A minibinder against the 3-hydroxyacyl-ACP dehydratase of Geomonas

The surface that the binder covered on this Geomonas 3-hydroxyacyl-ACP dehydratase comprised an exposed β-strand edge, a largely hydrophobic patch on the neighboring helix, a loop bearing histidine and phenylalanine, and the amino terminus. All structures and outcomes described here came from prediction, and no affinity was measured.

Target sequence: MNSIIAKEITASRLGAESDSEGGCRGRYRFDAGFAGFDGHFPGFPILPAIVEIHSVVSLVGAVRQTPQRLVSVQDAKFLNPVRPGQELQVACRPRTVQGKELCDAKLTVGEVTVATMLLELALEESP

Starting binder sequence: MKKLNVEAVLFANLPPGTSISFELDPEDDDYTGVPKKMTDKDGKEYTDEEIEKYAEAYEEWLEKQ

The two are predicted to dock like this:
């Protein structure tokens, strides 16, 4: 993923918190100047699906203070668009499927579900 | 499935209700992977041609920036 977009995702995070069961919650707001809206799409900006996925990856890394990388997407469903200025809420829970530990994430704007996804993450190796 | 730029597919204007599954190639810096499944809201699979067109259209647009 473009490093400029990755930094702007982090800069767009309004808050991040963990819970007592290994899950986490985060909030984002992507303003109209966010680089991911460039040409996506003229006259009707919509947050790219890859940014939604990496909002989850970034959130998990922030909460655990350990950068994460995306290994796979087991099932991601994109239900409704996210537009500039809307507050994207991300809720993640750990989930084990056939011995793999996955991030089970639900993304919402208000009460509207924007996306759901099951992500396989791994620690990003340190230099 | 062909190996393609998954980032480009996910930048496309995907119809609402689209589901996608994929694995990334850890040896590749460019976010390439193999889509395992990509379906519309009714569970109908997108064709390989449709998937490639989403990726190619975005990549062509990106080259013109």
């Amino acid at each position: 993923m473009n490093s400029i977009i990755a930094k702007e995702i982090t800069a767009s995070r309004l808050g991040a918190e963990s819970d007592s069961e290994g899950g986490c919650r985060g909030r984002y707001r992507f303003d109209a100047g966010f680089a991911g809206f460039d040409g996506h799409f003229p006259g009707f900006p919509i947050l790219p699906a890859i940014v939604e996925i990496h909002s989850v990856v970034s959130l998990v890394g922030a909460v655990r203070q350990t950068p994460q990388r995306l290994v796979s997407v087991q099932d991601a469903k994109f239900l409704n668009p996210v537009r500039p200025g809307q507050e994207l809420q991300v809720a993640c829970r750990p989930r084990t499927v056939q011995g793999k530990e996955l991030c089970d994430a639900k993304l919402t704007v208000g009460e509207v579900t924007v996306a759901t996804m099951l992500l396989e993450l791994a620690l990003e190796e340190s230099p | 499935m062909k190996k393609l730029n998954v980032e480009a597919v996910l930048f496309a204007n995907l119809p609402p209700g689209t589901s996608i599954s994929f694995e990334l190639d850890p040896e590749d810096d460019d976010y390439t992977g193999v889509p395992k499944k990509m379906t519309d809201k009714d569970g109908k699979e997108y064709t390989d041609e449709e998937i490639e067109k989403y990726a190619e259209a975005y990549e062509e647009w990106l080259e013109k920036q």

The binder's strand from Gly17 to Leu24 paired with the target's strand from Val71 to Phe78. From the binder's first helix, Glu7, Leu10 and Phe11 converged around target Ile50. Farther out, binder Tyr31 met target His54 and Leu70, and binder Trp61 lay against target Asp38. Each design was made from, and compared with, the best one so far, called the parent.

The mutation A12E gave a poorer predicted binder and was discarded. In the loop after the binder's first helix, alanine and glutamate alike only grazed target His40 and Phe41. The carboxylate found no partner, so it may have cost something to desolvate without giving anything back.

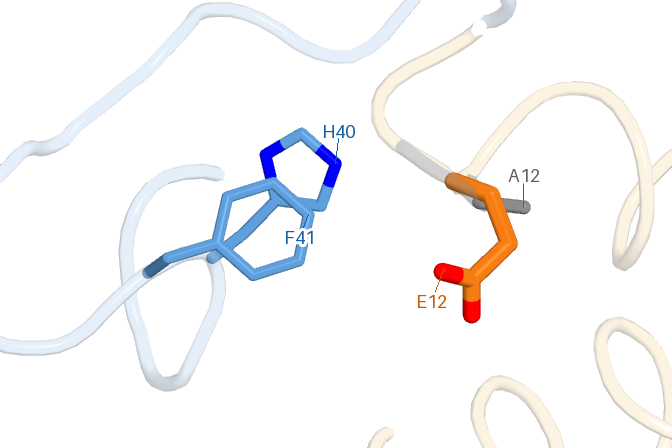
A12E beside target His40 and Phe41, with the old side chain gray, the new one orange and target residues blue. Throughout, dashed lines are the polar contacts of just the one model drawn; some don't hold up in repeat predictions, and the text doesn't count them.

With A12G the modelled interface improved, and this design became the parent. Glycine touched the same two target residues just as lightly. Elsewhere, binder Glu7 gained contact with target Met1 and a hydrogen bond to the Asn2 backbone, while binder Phe11 left target Ile50. Glycine allows backbone angles that are unfavorable for alanine and glutamate, and may have let the loop settle more easily.

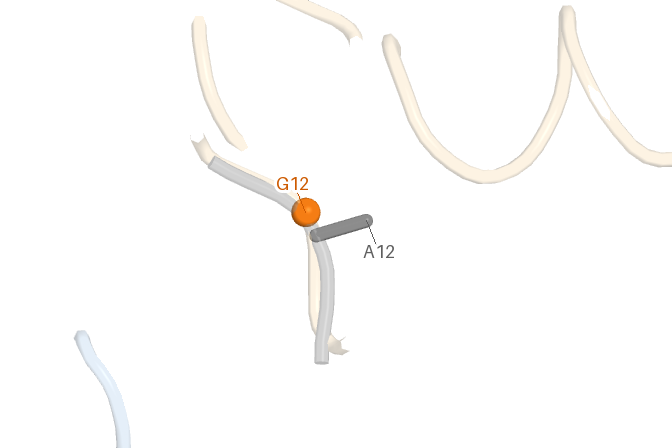
The site of A12G, with no target residue near enough to be drawn.

Together, E7Q and L14R greatly reduced predicted binding. Binder Gln7 kept none of the glutamate's steady contacts. Arg14, replacing a loop leucine that had skimmed target Ala49 and Phe78, packed against both and formed a salt bridge with target Glu52, but binder Leu10 lost its contact with Phe78. The new ion pair did not rescue the design, and neither mutation could be blamed separately.

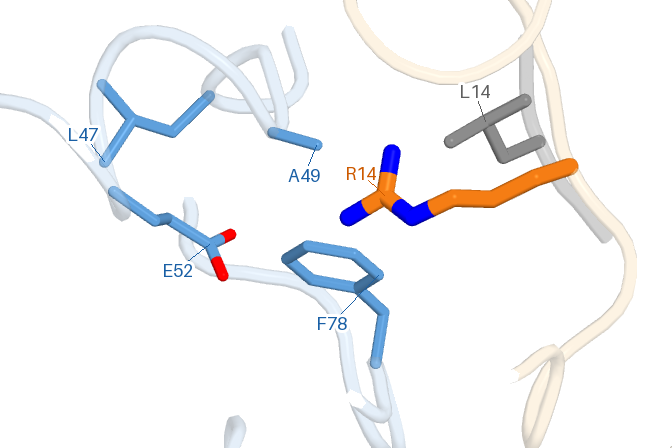
L14R among target Leu47, Ala49, Glu52 and Phe78.

F11I was predicted to be harmful. The binder's helix kept its backbone hydrogen bond to target His40, but isoleucine leaned on target Ile50 and gave up the ring's packing against His40 and Pro48. A short, branched side chain apparently could not replace a flat aromatic face.

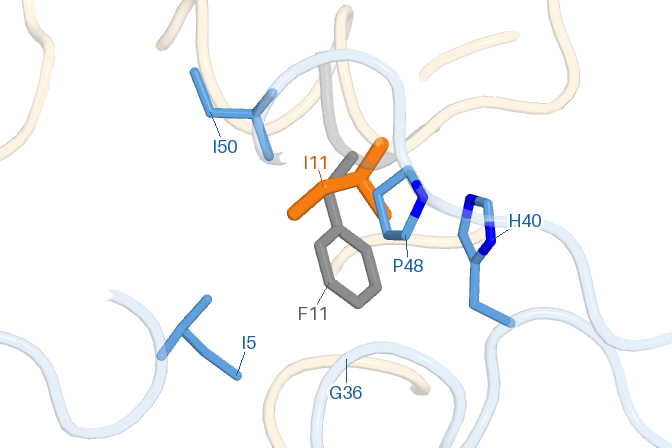
F11I with target Ile5, Gly36, His40, Pro48 and Ile50.

The design carrying F11G was a far poorer predicted binder. Only the backbone bond to target His40 survived at this position. Removing the side chain probably left a hydrophobic hollow unfilled, and glycine may also have loosened the binder's helix.

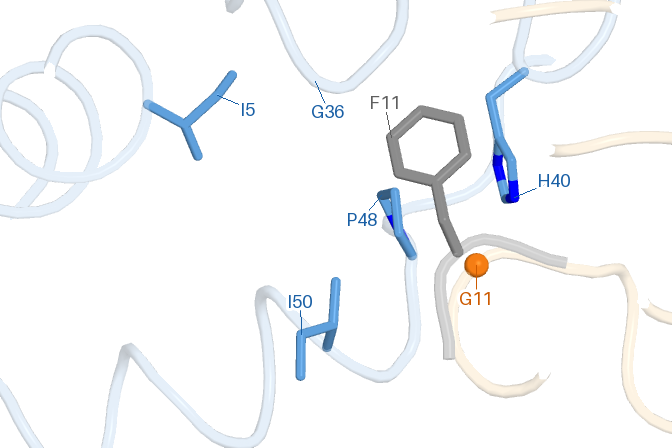
F11G with target Ile5, Gly36, His40, Pro48 and Ile50.

F11Y was also expected to reduce affinity. Tyrosine preserved the contacts with target His40 and Pro48 and added Ile50, so lost ring packing was not the explanation. Its hydroxyl gained no hydrogen bond and may have fitted poorly. As with both other replacements, binder Glu7 lost contacts at the target's amino terminus. Phe11 stayed.

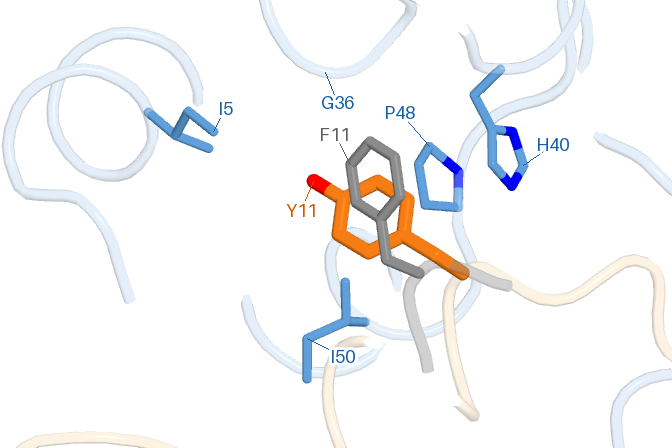
F11Y with target Ile5, Gly36, His40, Pro48 and Ile50.

The modelled interface deteriorated with N13L. Both side chains packed on target Phe41 from the binder's loop, while binder Leu14 gained target Phe78 and binder Ser21 lost target Gln74. These exchanges did not explain the result, although asparagine may have suited the loop's shape better.

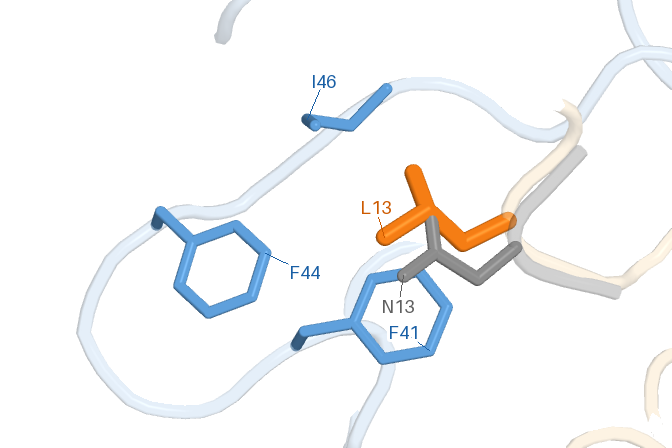
N13L near target Phe41, Phe44 and Ile46.

Combining L10I with S21N gave a much poorer predicted binder. Binder Leu10 had made backbone hydrogen bonds to target Ala49 and Ile50 and reached Phe78; isoleucine retained only the packing on Ala49 and Ile50. On the binder's strand, Asn21 added hydrogen bonds to the backbone of target Gln74 and Asp75. Branching close to the backbone may have unseated the helix at position 10, though that mutation was never tested alone.

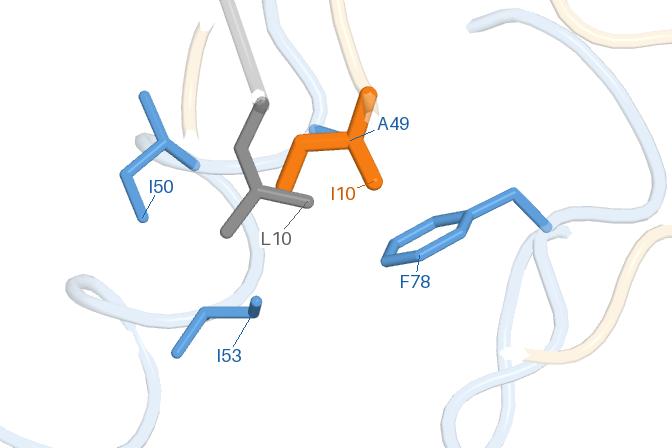
L10I with target Ala49, Ile50, Ile53 and Phe78.

Predicted binding was reduced by W61F. In the parent, this tryptophan on the binder's second helix packed against target Asn2, Ile5, Ala35 and Asp38 and hydrogen-bonded to the Ala35 backbone. Phenylalanine, smaller and lacking the indole NH, kept only Ile5 and Asp38. Both the breadth of the ring and its donor probably mattered.

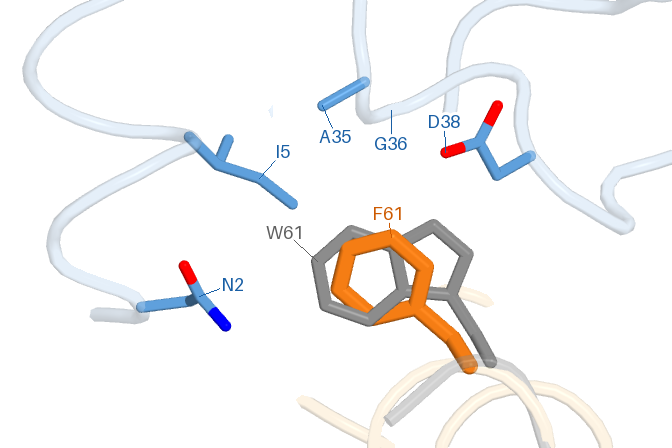
W61F with target Asn2, Ile5, Ala35, Gly36 and Asp38.

The pair D29N and P35V was predicted to be helpful, and both mutations passed into the new parent. Neither binder position had held a steady contact; afterward, Asn29 in a loop just brushed target Met1, and Val35 in the second strand remained clear. Binder Phe11 regained target Ile50, Phe22 reached target Ile53, and the Gly12 backbone bonded to target His40, although Glu7 and Leu10 lost some contacts. The benefit seemed indirect and could not be assigned to either mutation.

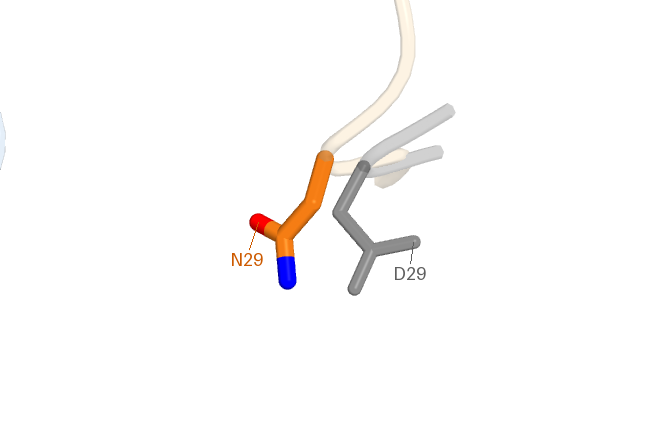
The site of D29N, with no target residue within drawing range.

E7K with Y31Q was expected to reduce affinity. Lysine lost the hydrogen bond from binder Glu7 to the backbone of target Met1. Binder Tyr31 had packed on target Met1, Ile50 and Leu70, whereas glutamine scarcely reached Met1. Either the charge reversal or the missing aromatic cover could have been responsible.

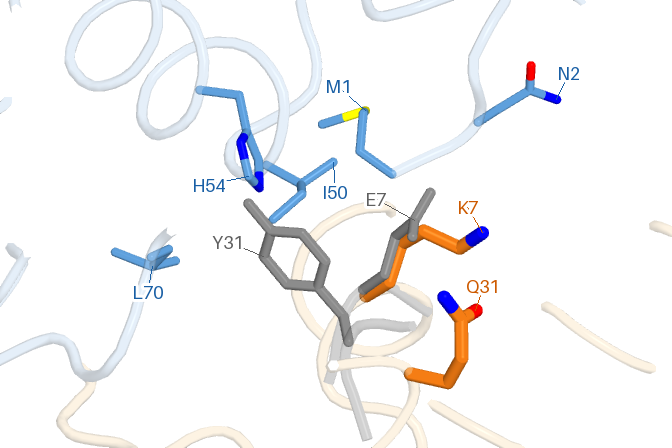
Y31Q and E7K with target Met1, Asn2, Ile50, His54 and Leu70.

The modelled interface deteriorated sharply with G17D and I20L, both in the binder's pairing strand. Leu20 kept the backbone bond to target Ala76 and added one to Asp75, but Asp17 lost the glycine's backbone bond to target Phe78, as did the adjacent binder Thr18. This end of the strand appeared to have peeled away.

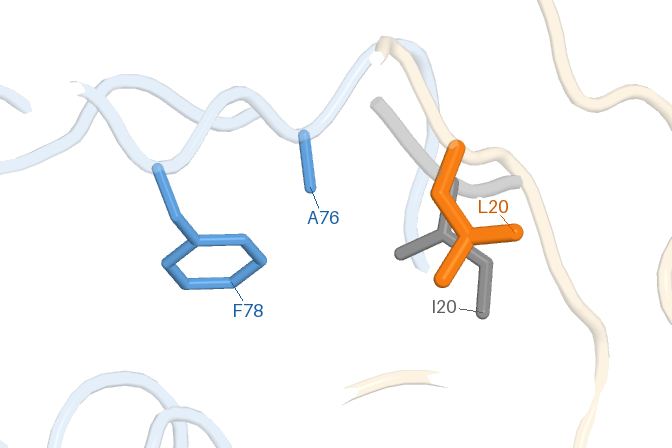
I20L beside target Ala76 and Phe78.

Shortening the acidic side chain in the binder's first helix, E7D, gave a poorer predicted binder. Aspartate still bonded to the backbone of target Met1 and also packed on Ile50, so its contacts offered no clear reason. Its weaker preference for helices was one possibility.

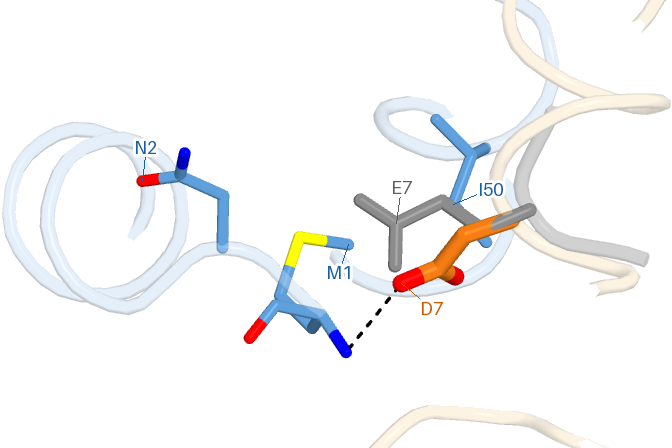
E7D with target Met1, Asn2 and Ile50.

E7Q alone left predicted binding essentially unchanged and was not adopted. Glutamine lost the bond to target Met1 and only brushed Met1, Asn2 and Ile50. Neither that bond nor the charge therefore seemed essential, and glutamate's length and helical character may have counted for more. This cast suspicion on L14R in the earlier pair, although the parent had since changed.

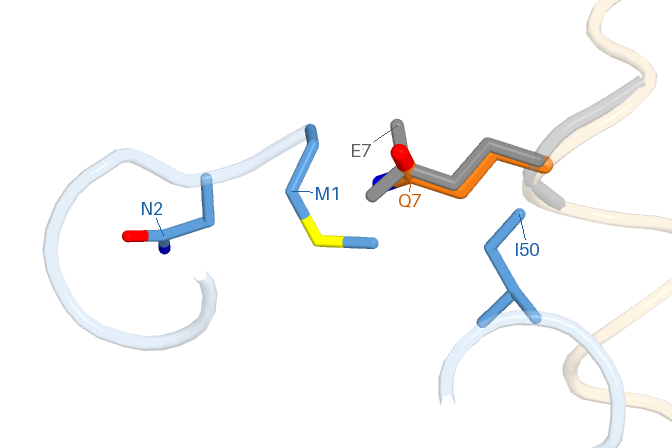
E7Q with target Met1, Asn2 and Ile50.

P16Y was predicted to be harmless but offered no gain, so the proline stayed. In the binder's loop, proline had lightly touched target Phe78 and Leu79, whereas tyrosine packed along Leu79, Asn80 and Pro81. The extra contact at the rim may have been offset by the loss of proline's rigidity.

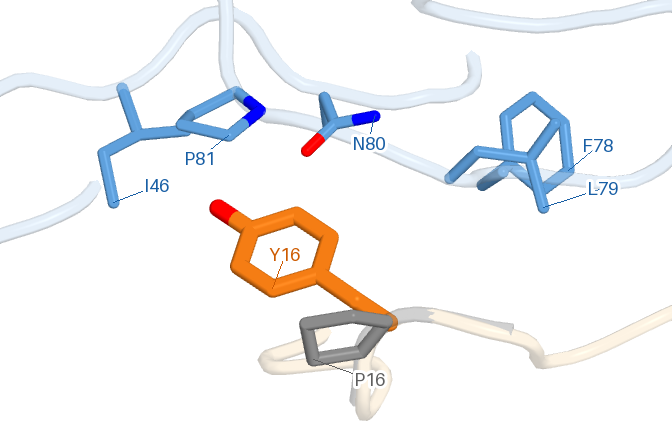
P16Y with target Ile46, Phe78, Leu79, Asn80 and Pro81.

Predicted binding fell with P15L and L24Q. Binder position 15, in the loop, only grazed target Phe78 before and after. At the end of the binder's strand, Gln24 kept the leucine's packing on target Leu70 and backbone bond to Val71, but binder Leu10 lost target Ile53 and Tyr31 lost target Ile50. A looser loop or a polar amide against leucine could each have contributed.

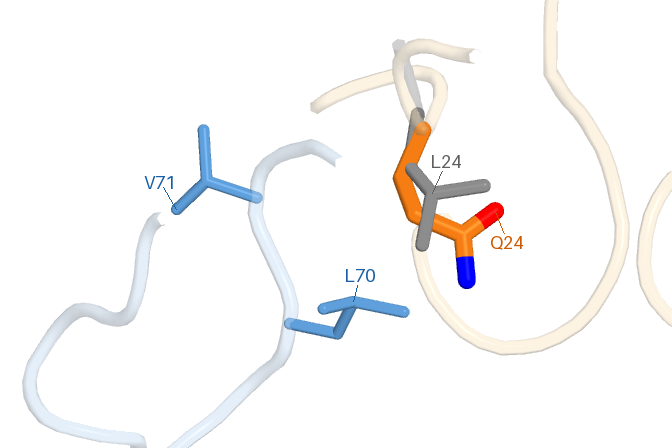
L24Q beside target Leu70 and Val71.

On its own, I20L was expected to reduce affinity. The backbone bond to target Ala76 persisted, while binder Gly12 lost its bond to target His40. Isoleucine's greater preference for strands may have been the difference. The penalty was smaller than with G17D present, suggesting that the aspartate had added harm of its own.

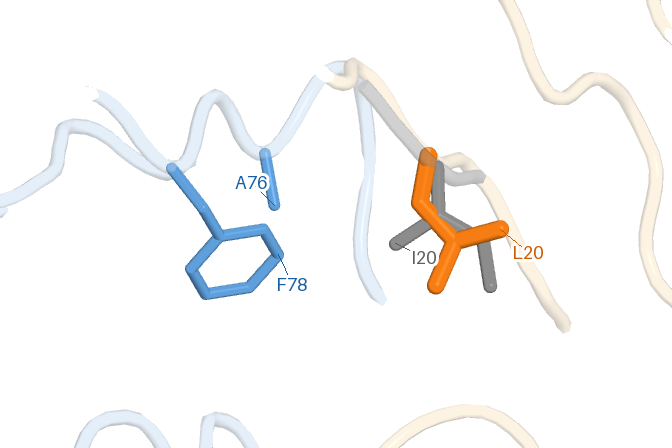
I20L with target Ala76 and Phe78.

L4F gave a better predicted binder and was kept. Neither side chain, in the binder's amino-terminal loop, made steady contact with the target. Binder Glu7 recovered its packing on target Met1 and Ile50 and its bond to the Asn2 backbone, while Leu10, Gly12 and Trp61 of the binder each lost a contact. The ring may have altered packing within the binder, but the interface contacts did not settle the cause.

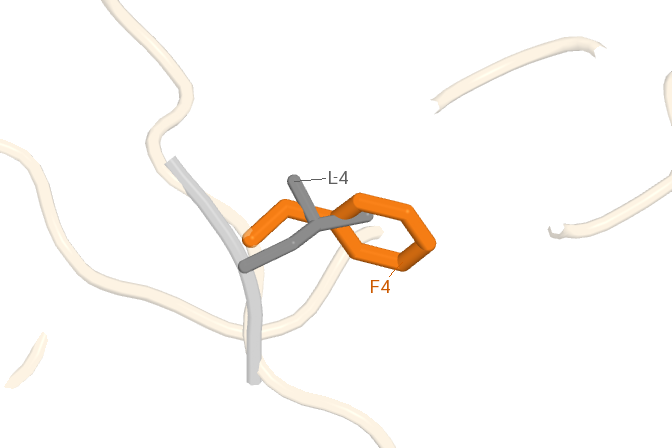
The site of L4F, with no target residue close enough to appear.

That design, carrying L4F, A12G, D29N and P35V, was the best overall. It was a far better predicted binder than the starting design, and its interface was modelled with confidence.

Final binder sequence: MKKFNVEAVLFGNLPPGTSISFELDPEDNDYTGVVKKMTDKDGKEYTDEEIEKYAEAYEEWLEKQ

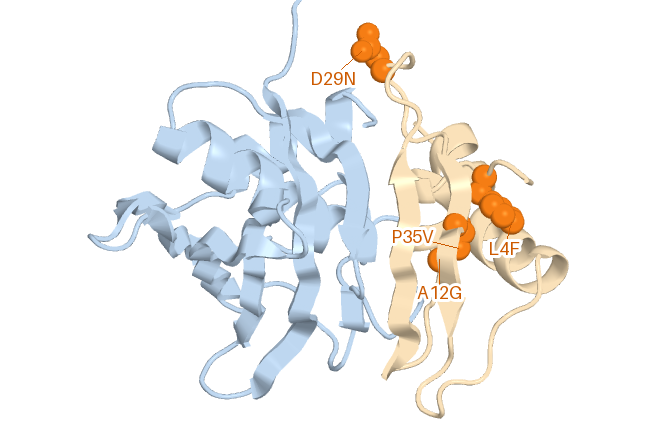
The whole final complex, with the target pale blue, the binder pale orange and side chains that differ from the start as orange spheres.

On this target, the predictions favored an unbroken backbone pairing along Val71 to Phe78, with glycine at binder position 17 and β-branched isoleucine at 20. They favored hydrophobic cover for the adjoining surface: binder Leu10 bonded to and packed on target Ala49 and Ile50, and binder Phe11 lay against target His40, Pro48 and Ile50, preferred over smaller or hydroxylated replacements. Binder Trp61 supplied a broad ring and a donor for the target Ala35 backbone. Binder Phe22, Leu24 and Tyr31 covered target Leu70, although their separate contributions were not established.

Around this core, the predictions favored glutamate or glutamine at binder position 7, glycine at 12 and asparagine at 13. They argued against shrinking the aromatic anchors and, less certainly, against placing charges at 14 or 17 beside target Phe78. An added salt bridge or more rim contact did not guarantee better predicted binding. The retained mutations all lay where side chains had little or no contact with the target, which suggested preserving the anchors while adjusting the scaffold that presented them.